Scientist: The target is a DUF2147 domain-containing protein from Cyclobacterium, and the starting binder is a nanobody.

Target sequence, numbered sequentially: MNLRQTQWLTKTVTLFFVSILTAFSFRAHAQIEGQWKDTEKGITIFIYEQEGKYFGRLISSEDAEQNKQIQENGKIVLLRDFEKKSDTKFCCGTIFQPKAKRTLDATLYLEDDKTLKINASYGFFSGTKYWKRL

Starting nanobody, numbered sequentially: QVQLVESGGGLVQPGGSLRLSCAASGFTFSKYDMYWVRQAPGKGPEWLSHMDPSGTTTKYTDSVKGRFTISRDNAKNTLYLQMNSLKPDDTAVYYCVAGNIFDPDGFYWGQGTQVTVSS

A model of the two together, with the target as the first chain:
């Protein structure tokens, strides 16, 4: 095998392994962490894990006045203390509504890698909403 | 402007029946969760029943299950509460409430209608 063939085979094998690793990274099963959009409210929430529980921080809004308040107030945590029960179910947490000054009980469901279902209650009141992954 | 106007209250004997109506205007009725709430004298509000926008899912508090029936007519923008086997403890002002639990502005309330159950 001449030197030119050896360099070609080496480049081909290297590109193949990089492609495989990149594919595995992009094919990791869906996780709840990341950016989610409530298209009805025009807000973006960043979901993260901290100390075994899951939280959601308000990071932006399409409404200019609200977005200014988000940037000024910093870490507004809307989703609090969710517990992972399965790969798709996160229960026993709360949703804080700053304007209404109230807290909803909630459960989150990963319906698929791009859709988050939110079941919430406040006393007798209940409802369901869907967020989309960005 | 949002309006919810209850009617059909009144005086009734124990064991009797009443049908409450709630006429809605100023919003898209068919897109709202609807509730019945009552408040007896000297007591806090008691949430009685809930119906989803499509009218397919209902919830009742234990004290009215089997006696009260919530229904809605989205074509007429009207919510109903059929109340059967009424008891003196059912005496209260009954409110129609429209809302979305995720709406920071909360809920819209009617003026209420008085129901009195007395022997």
């Amino acid at each position: 095998m001449n030197l030119r063939q050896t360099q070609w085979l080496t480049k081909t094998v290297t590109l193949f392994f990089v492609s495989i690793l990149t594919a595995f990274s992009f094919r990791a099963h869906a996780q709840i962490e990341g950016q989610w959009k409530d298209t009805e409210k025009g807000i973006t929430i960043f979901i993260y894990e901290q100390e075994g529980k899951y939280f959601g921080r308000l990071i932006s809004s399409e409404d200019a006045e609200q977005n200014k308040q988000i940037q000024e107030n910093g870490k507004i945590v809307l989703l609090r203390d969710f517990e992972k029960k399965s790969d798709t179910k996160f229960c026993c947490g709360t949703i804080f509504q700053p304007k209404a000054k109230r807290t909803l009980d909630a459960t989150l469901y990963l319906e698929d890698d791009k859709t988050l279902k939110i079941n919430a209650s406040y006393g007798f009141f209940s409802g369901t909403k869907y967020w989309k992954r960005l | 402007q949002v309006q919810l106007v209850e009617s059909g209250g009144g005086l009734v004997q124990p064991g009797g029946s009443l049908r409450l109506s709630c006429a809605a205007s100023g919003f898209t009725f068919s897109k709202y969760d609807m509730y019945w709430v009552r408040q007896a004298p000297g007591k806090g509000p008691e949430w009685l029943s809930h119906m989803d926008p499509s009218g397919t899912t209902t919830k009742y508090t234990d004290s009215v299950k089997g006696r009260f029936t919530i229904s809605r007519d989205n074509a007429k923008n009207t919510l109903y509460l059929q109340m059967n086997s009424l008891k003196p403890d059912d005496t209260a002002v009954y409110y129609c409430v429209a809302g979305n639990i995720f709406d920071p502005d909360g809920f819209y309330w009617g003026q209420g209608t008085q129901v009195t159950v007395s022997s």

Everything said here about structure and binding is computed by a prediction model, not measured, and real binding may differ.

The first variant carries two mutations, Lys59 to Trp in CDR2 and Ile101 to Tyr in CDR3. How does it compare with the starting design, our first reference?

Colleague: Predicted binding is strongly reduced, so the reference stays. In the reference, the binder's Lys59 lies against target Phe124. Ile101 goes deeper: its backbone hydrogen-bonds to Gln97 and Arg102, and its side chain packs among Leu104, Ser121, Tyr122, Phe125, Ser126 and Gly127. With both mutations, the model finds no reliable placement for either residue. Tyr is larger and more polar than Ile, which may suit that enclosed site poorly, but the two changes can't be separated.

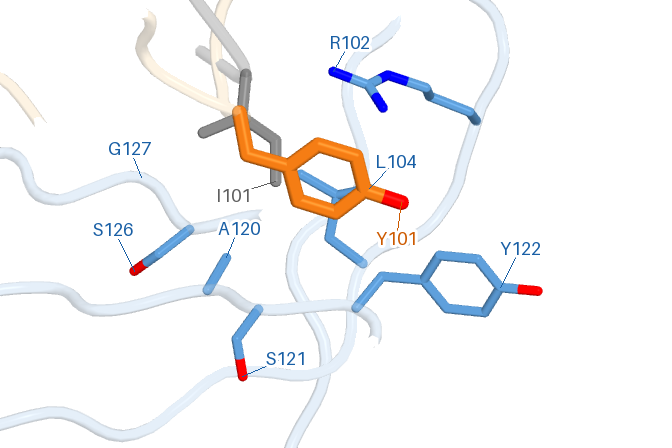
Close-up of Ile101 to Tyr, with the old side chain in gray, the new one in orange and target residues in blue, including Arg102, Leu104, Tyr122 and Ser126. The close-ups each come from a single predicted structure, whose polar contacts are dashed; the discussion ignores those that don't recur across predictions.

Scientist: Next, two neighbours in CDR3: Ile101 to Trp and Phe102 to Met. What does Phe102 do beforehand?

Colleague: This variant is expected to be a much weaker binder. Phe102 normally packs across Ile118, Ala120, Gly127, Thr128 and the Lys129 side chain, while its backbone hydrogen-bonds to Lys41. Neither new residue has a dependable position. Trp is far bulkier than Ile, so crowding at 101 is a plausible cause, though Met also gives up the aromatic ring at 102.

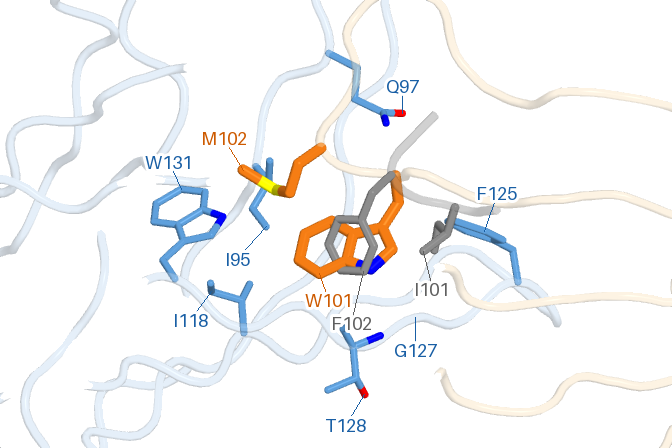
Close-up of Ile101 to Trp and Phe102 to Met, with target residues including Gln97, Ile118, Phe125 and Thr128.

Scientist: The reference is still the starting design. What about Tyr35 to Arg in CDR1 with Asp105 to Tyr in CDR3?

Colleague: It underperforms in silico by a wide margin. Tyr35 packs on target Phe125, and Asp105 forms a salt bridge with Lys99. The variant removes an aromatic residue from the first site and a negative charge from the second, and the model trusts no pose for either replacement. Losing the charge pairing with Lys99 probably hurts, but Arg35 may matter as much.

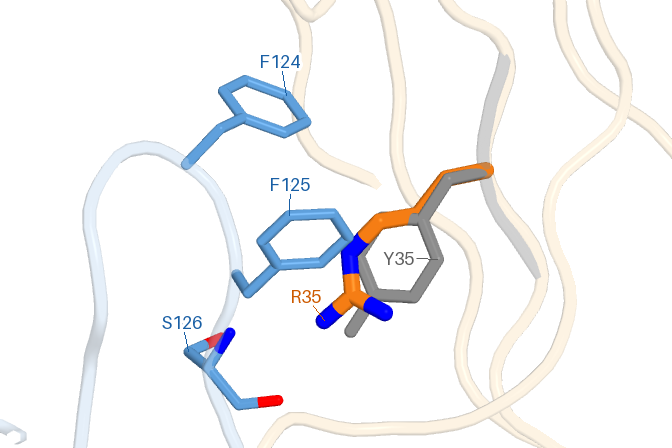
Close-up of Tyr35 to Arg, with the variant laid onto the earlier design's pose; the target residues are Phe124, Phe125 and Ser126.

Scientist: Same two positions, different residues: Tyr35 to Ile and Asp105 to Pro.

Colleague: Predicted binding is reduced, plainly but less drastically. Ile35 touches both Phe124 and Phe125, and Asp33 picks up contact with Phe125. At 105, however, the salt bridge to Lys99 is gone, and Pro has only a marginal contact with Arg102. An uncharged Pro can't replace that ionic contact, which may outweigh the hydrophobic gains.

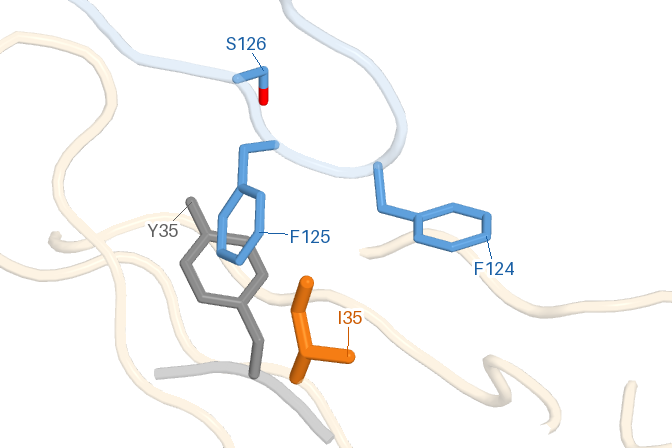
Close-up of Tyr35 to Ile, with target residues Phe124, Phe125 and Ser126.

Scientist: Back to the unchanged reference, now with Phe102 to Asn and Phe107 to Glu, both in CDR3.

Colleague: The variant is expected to bind far more weakly. Phe102 covers the Ile118 and Ala120 surface, and Phe107 packs on target Phe125. Both replacements are polar, and Glu is charged as well. Neither is placed with confidence, which fits polar groups being poor substitutes in hydrophobic contacts.

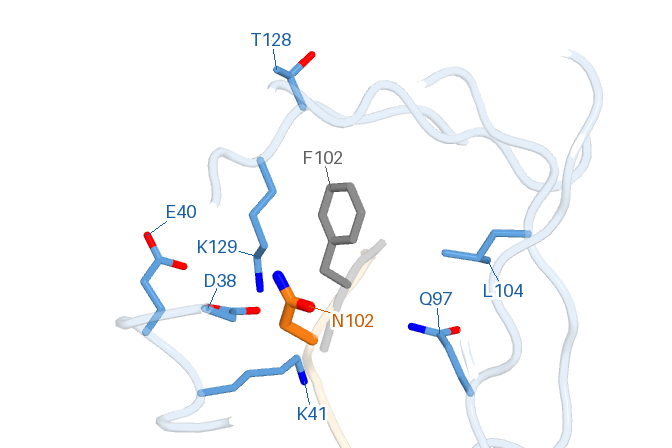
Close-up of Phe102 to Asn, with the variant laid onto the earlier design's pose; target residues include Lys41, Gln97, Leu104 and Thr128.

Scientist: And Ile101 to Glu with Asp103 to Thr?

Colleague: Much reduced predicted binding again. Asp103 makes only slight contact with Gln97 and Arg102 in the reference, whereas Ile101 is surrounded by target residues. The interface is no longer modelled reliably at either position. A likely reason is the negative charge that Glu brings to a site where Ile packs against Leu104, Tyr122 and Phe125.

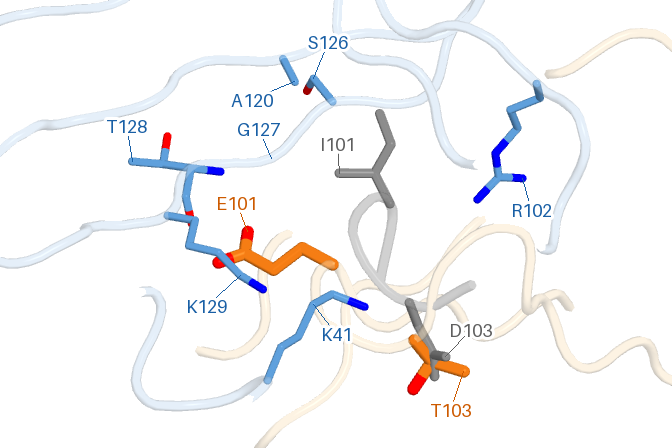
Close-up of Ile101 to Glu and Asp103 to Thr, with the variant laid onto the earlier design's pose; target residues include Arg102, Ala120, Ser126 and Gly127.

Scientist: The next variant puts Leu at two sites: His50 to Leu in CDR2 and Phe102 to Leu in CDR3.

Colleague: Predicted binding is essentially unchanged, and the reference is kept. Leu50 stays on Phe124, as His50 did. Leu102 packs on the same five target residues as Phe102, though the backbone bond to Lys41 disappears. Nearby, Asn100 gains a hydrogen bond to the backbone of Thr128. Ile101 gains a backbone bond with Ser126 but loses the one to Arg102, along with its packing on Ser121 and Tyr122. Leu is hydrophobic like Phe, which may be why the surface stays covered.

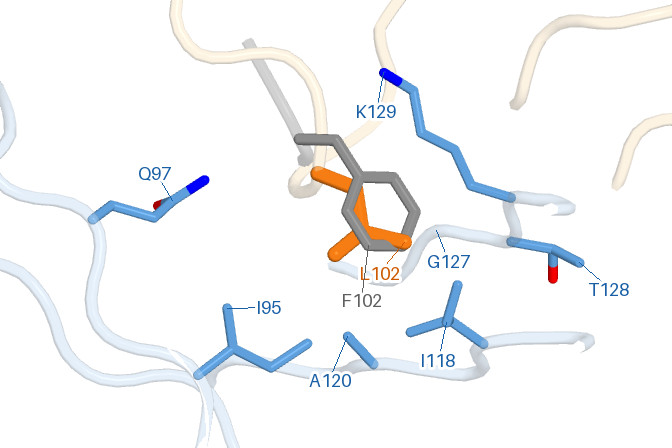
Close-up of Phe102 to Leu, with target residues including Ile118, Ala120, Gly127 and Thr128.

Scientist: Then a pair of Trp residues, His50 to Trp and Phe107 to Trp.

Colleague: This one underperforms the reference in silico, by a clear but not extreme margin. Trp50 leaves Phe124 and instead packs on Ser126 and hydrogen-bonds to its backbone. Trp107 still packs on Phe125. These contacts don't explain the loss; the added bulk may cost something they don't show.

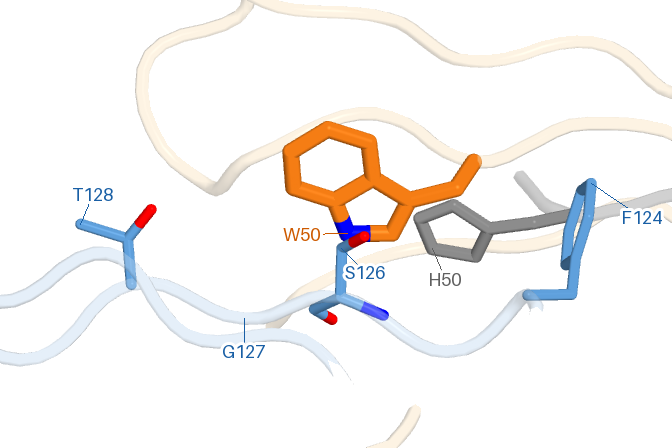
Close-up of His50 to Trp, with target residues Phe124, Ser126, Gly127 and Thr128.

Scientist: Ile101 to Trp returns, this time beside Phe102 to Asp.

Colleague: The variant is predicted to be a far weaker binder. Both residues lose their dependable positions, and with them the packing around Leu104 and Ala120. Asp is small and charged where Phe was large and hydrophobic, a likely handicap, but Trp101 is present too.

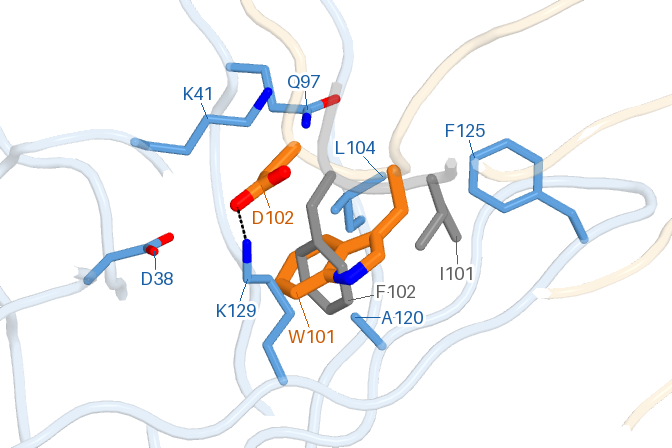
Close-up of Ile101 to Trp and Phe102 to Asp, with target residues including Lys41, Leu104, Ala120 and Phe125.

Scientist: What if Phe102 to Asp comes with Gly106 to Glu instead, leaving Ile101 alone?

Colleague: Predicted binding still drops sharply. Gly106 has no steady contact with the target, so the reference loses nothing obvious there, although Glu adds a charge. Asp102 has now fared badly with two different partners, which is consistent with a charged residue being unsuited to Phe102's hydrophobic surroundings.

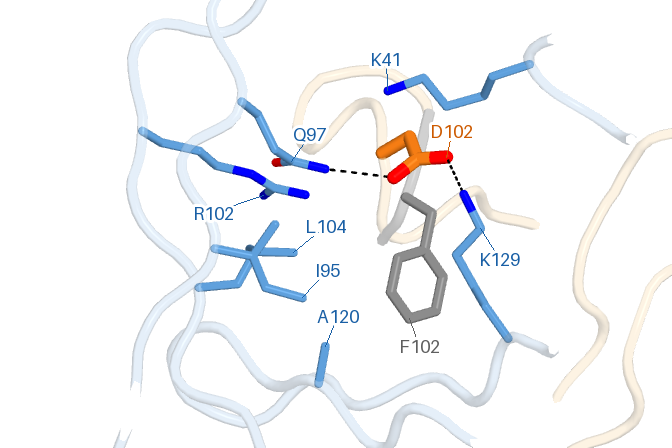
Close-up of Phe102 to Asp, with target residues including Lys41, Leu104, Ala120 and Lys129.

Scientist: Now Asp33 to Arg in CDR1, with Gly106 to Ser in CDR3.

Colleague: Predicted binding is improved, and this variant becomes the reference. Asp33 only grazes target Ser126, whereas Arg33 packs on it and hydrogen-bonds to both its side chain and its backbone. Val97 also gains packing on Phe125, while Trp47 loses its own. Ser106, like Gly106, makes no steady contact. The longer, polar Arg probably helps by reaching Ser126, though Ser106 can't be excluded as a contributor.

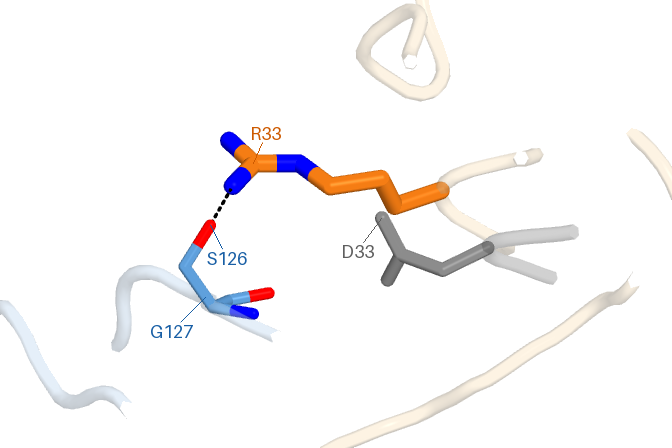
Close-up of Asp33 to Arg, with target residues Ser126 and Gly127.

Scientist: On that new reference, try Phe102 to Val and Phe107 to Leu.

Colleague: It is expected to be a much weaker binder, so the Arg33 and Ser106 design remains the reference. There, Phe102 also packs on Leu104, and Phe107 stays on Phe125. Neither replacement is placed reliably. Val is hydrophobic but much smaller than Phe, so it may cover too little of the surface at 102; Leu107 could also contribute.

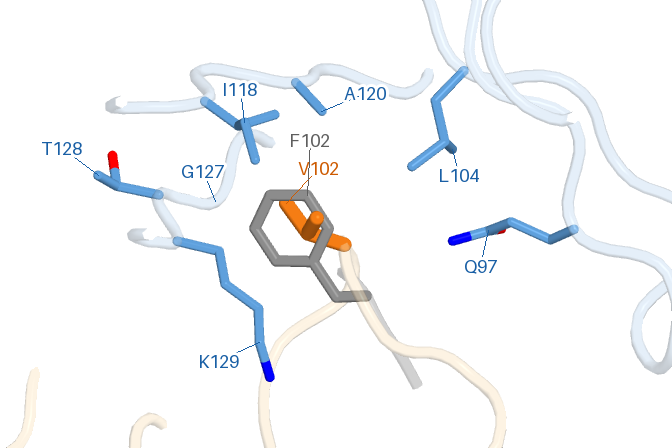
Close-up of Phe102 to Val, with target residues including Leu104, Ile118, Ala120 and Thr128.

Scientist: Two Val residues next: Ile101 to Val and Phe107 to Val.

Colleague: This variant outperforms the reference in silico and replaces it. Val101 keeps the backbone bonds to Gln97 and Arg102 and packs on Leu104, Ala120, Ser121, Tyr122, Phe125 and Ser126. Val107 still packs on Phe125, and both Tyr35 and Trp109 gain contact with Phe124. Val is slightly smaller than Ile yet still hydrophobic, which may suit the enclosed site, but the gain belongs to the pair.

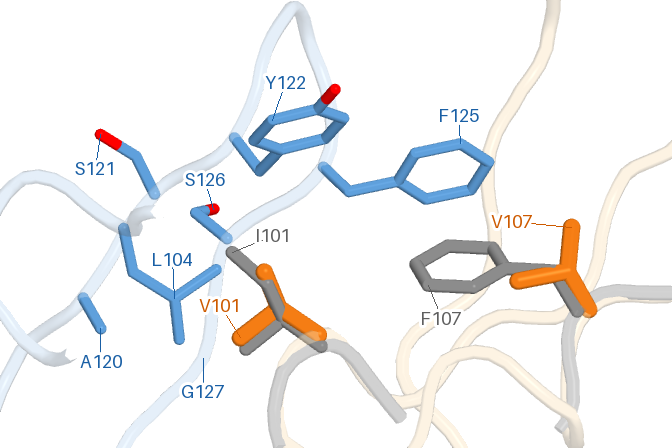
Close-up of Ile101 to Val and Phe107 to Val, with target residues including Leu104, Tyr122, Phe125 and Ser126.

Scientist: With both Val residues carried forward, what do His50 to Asp and Thr57 to Ser do in CDR2?

Colleague: Predicted binding is improved again, and the reference moves on to this design. The contacts give no clear reason. Asp50 barely meets Phe124, much as His50 had come to barely meet Ser126, and position 57 has no steady contact before or after. Lys59 gains a hydrogen bond to Ser126, while Arg33 loses its packing and its bond to that residue's side chain.

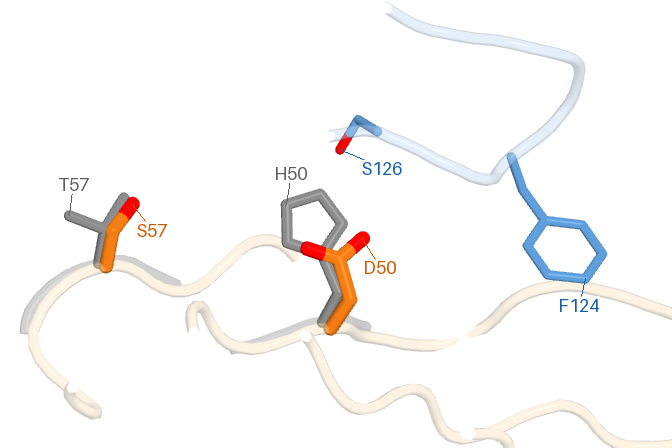
Close-up of His50 to Asp and Thr57 to Ser, with target residues Phe124 and Ser126.

Scientist: And from there, Tyr35 to Asn, with Asp50 back to His?

Colleague: The variant is predicted to bind far more weakly, and the reference stands. Its Tyr35 packs on both Phe124 and Phe125 and hydrogen-bonds to the backbone of Ser126. Neither Asn35 nor His50 has a trustworthy pose. Asn is smaller and lacks the aromatic ring, a likely loss beside two Phe residues, though the change at 50 came with it.

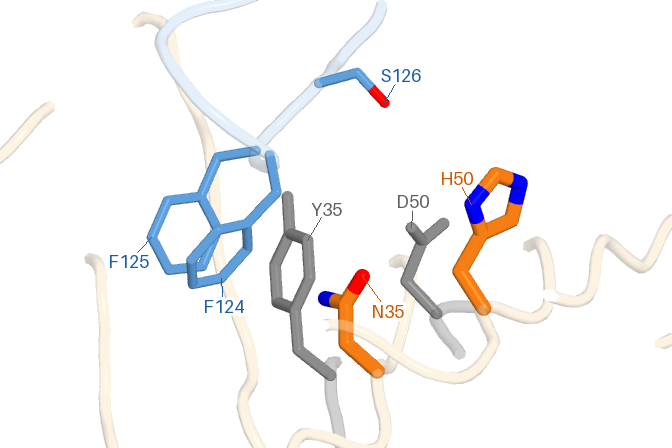
Close-up of Tyr35 to Asn and Asp50 to His, with target residues Phe124, Phe125 and Ser126.

Scientist: So which design finishes on top?

Colleague: The one with Asp50 and Ser57, which also carries Arg33, Val101, Ser106 and Val107. It is predicted to be a far stronger binder than the starting design, with a confidently modelled interface.

Final nanobody: QVQLVESGGGLVQPGGSLRLSCAASGFTFSKYRMYWVRQAPGKGPEWLSDMDPSGTSTKYTDSVKGRFTISRDNAKNTLYLQMNSLKPDDTAVYYCVAGNVFDPDSVYWGQGTQVTVSS

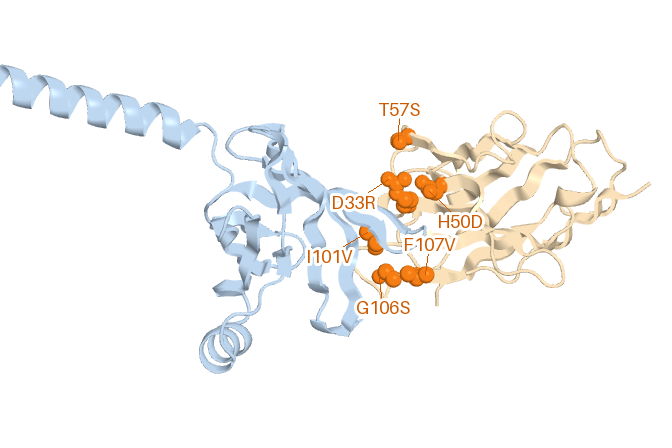
The whole final complex, with the target in pale blue, the binder in pale orange and the side chains that differ from the start as orange spheres.

Scientist: What does this target want from a binder?

Colleague: The predictions favor a hydrophobic CDR3 tip. Position 101 wants a compact aliphatic residue: Val and Ile work, while every variant with Tyr, Trp or Glu there does far worse. Position 102 wants a large hydrophobic side chain to cover Leu104, Ile118 and Ala120. Phe serves well and Leu holds level, but the variants with Asp, Asn, Val or Met fall far behind.

Around target Phe124 and Phe125, Tyr35 is worth keeping, since all three variants that replace it lose ground. Val107 belongs to an improved pair, whereas Glu, Leu and Trp at that position appear only in weaker variants. Near Ser126, polar residues that can hydrogen-bond, such as Arg33 and Lys59, look useful.

Some doubt remains, because the mutations always came in pairs. The gains with Asp50 and Ser106 have no clear contact behind them. Replacing Asp105 accompanied losses both times, yet its salt bridge to Lys99 is not among the final design's main contacts. Above all, avoid placing charge or excess bulk where CDR3 meets the hydrophobic surface.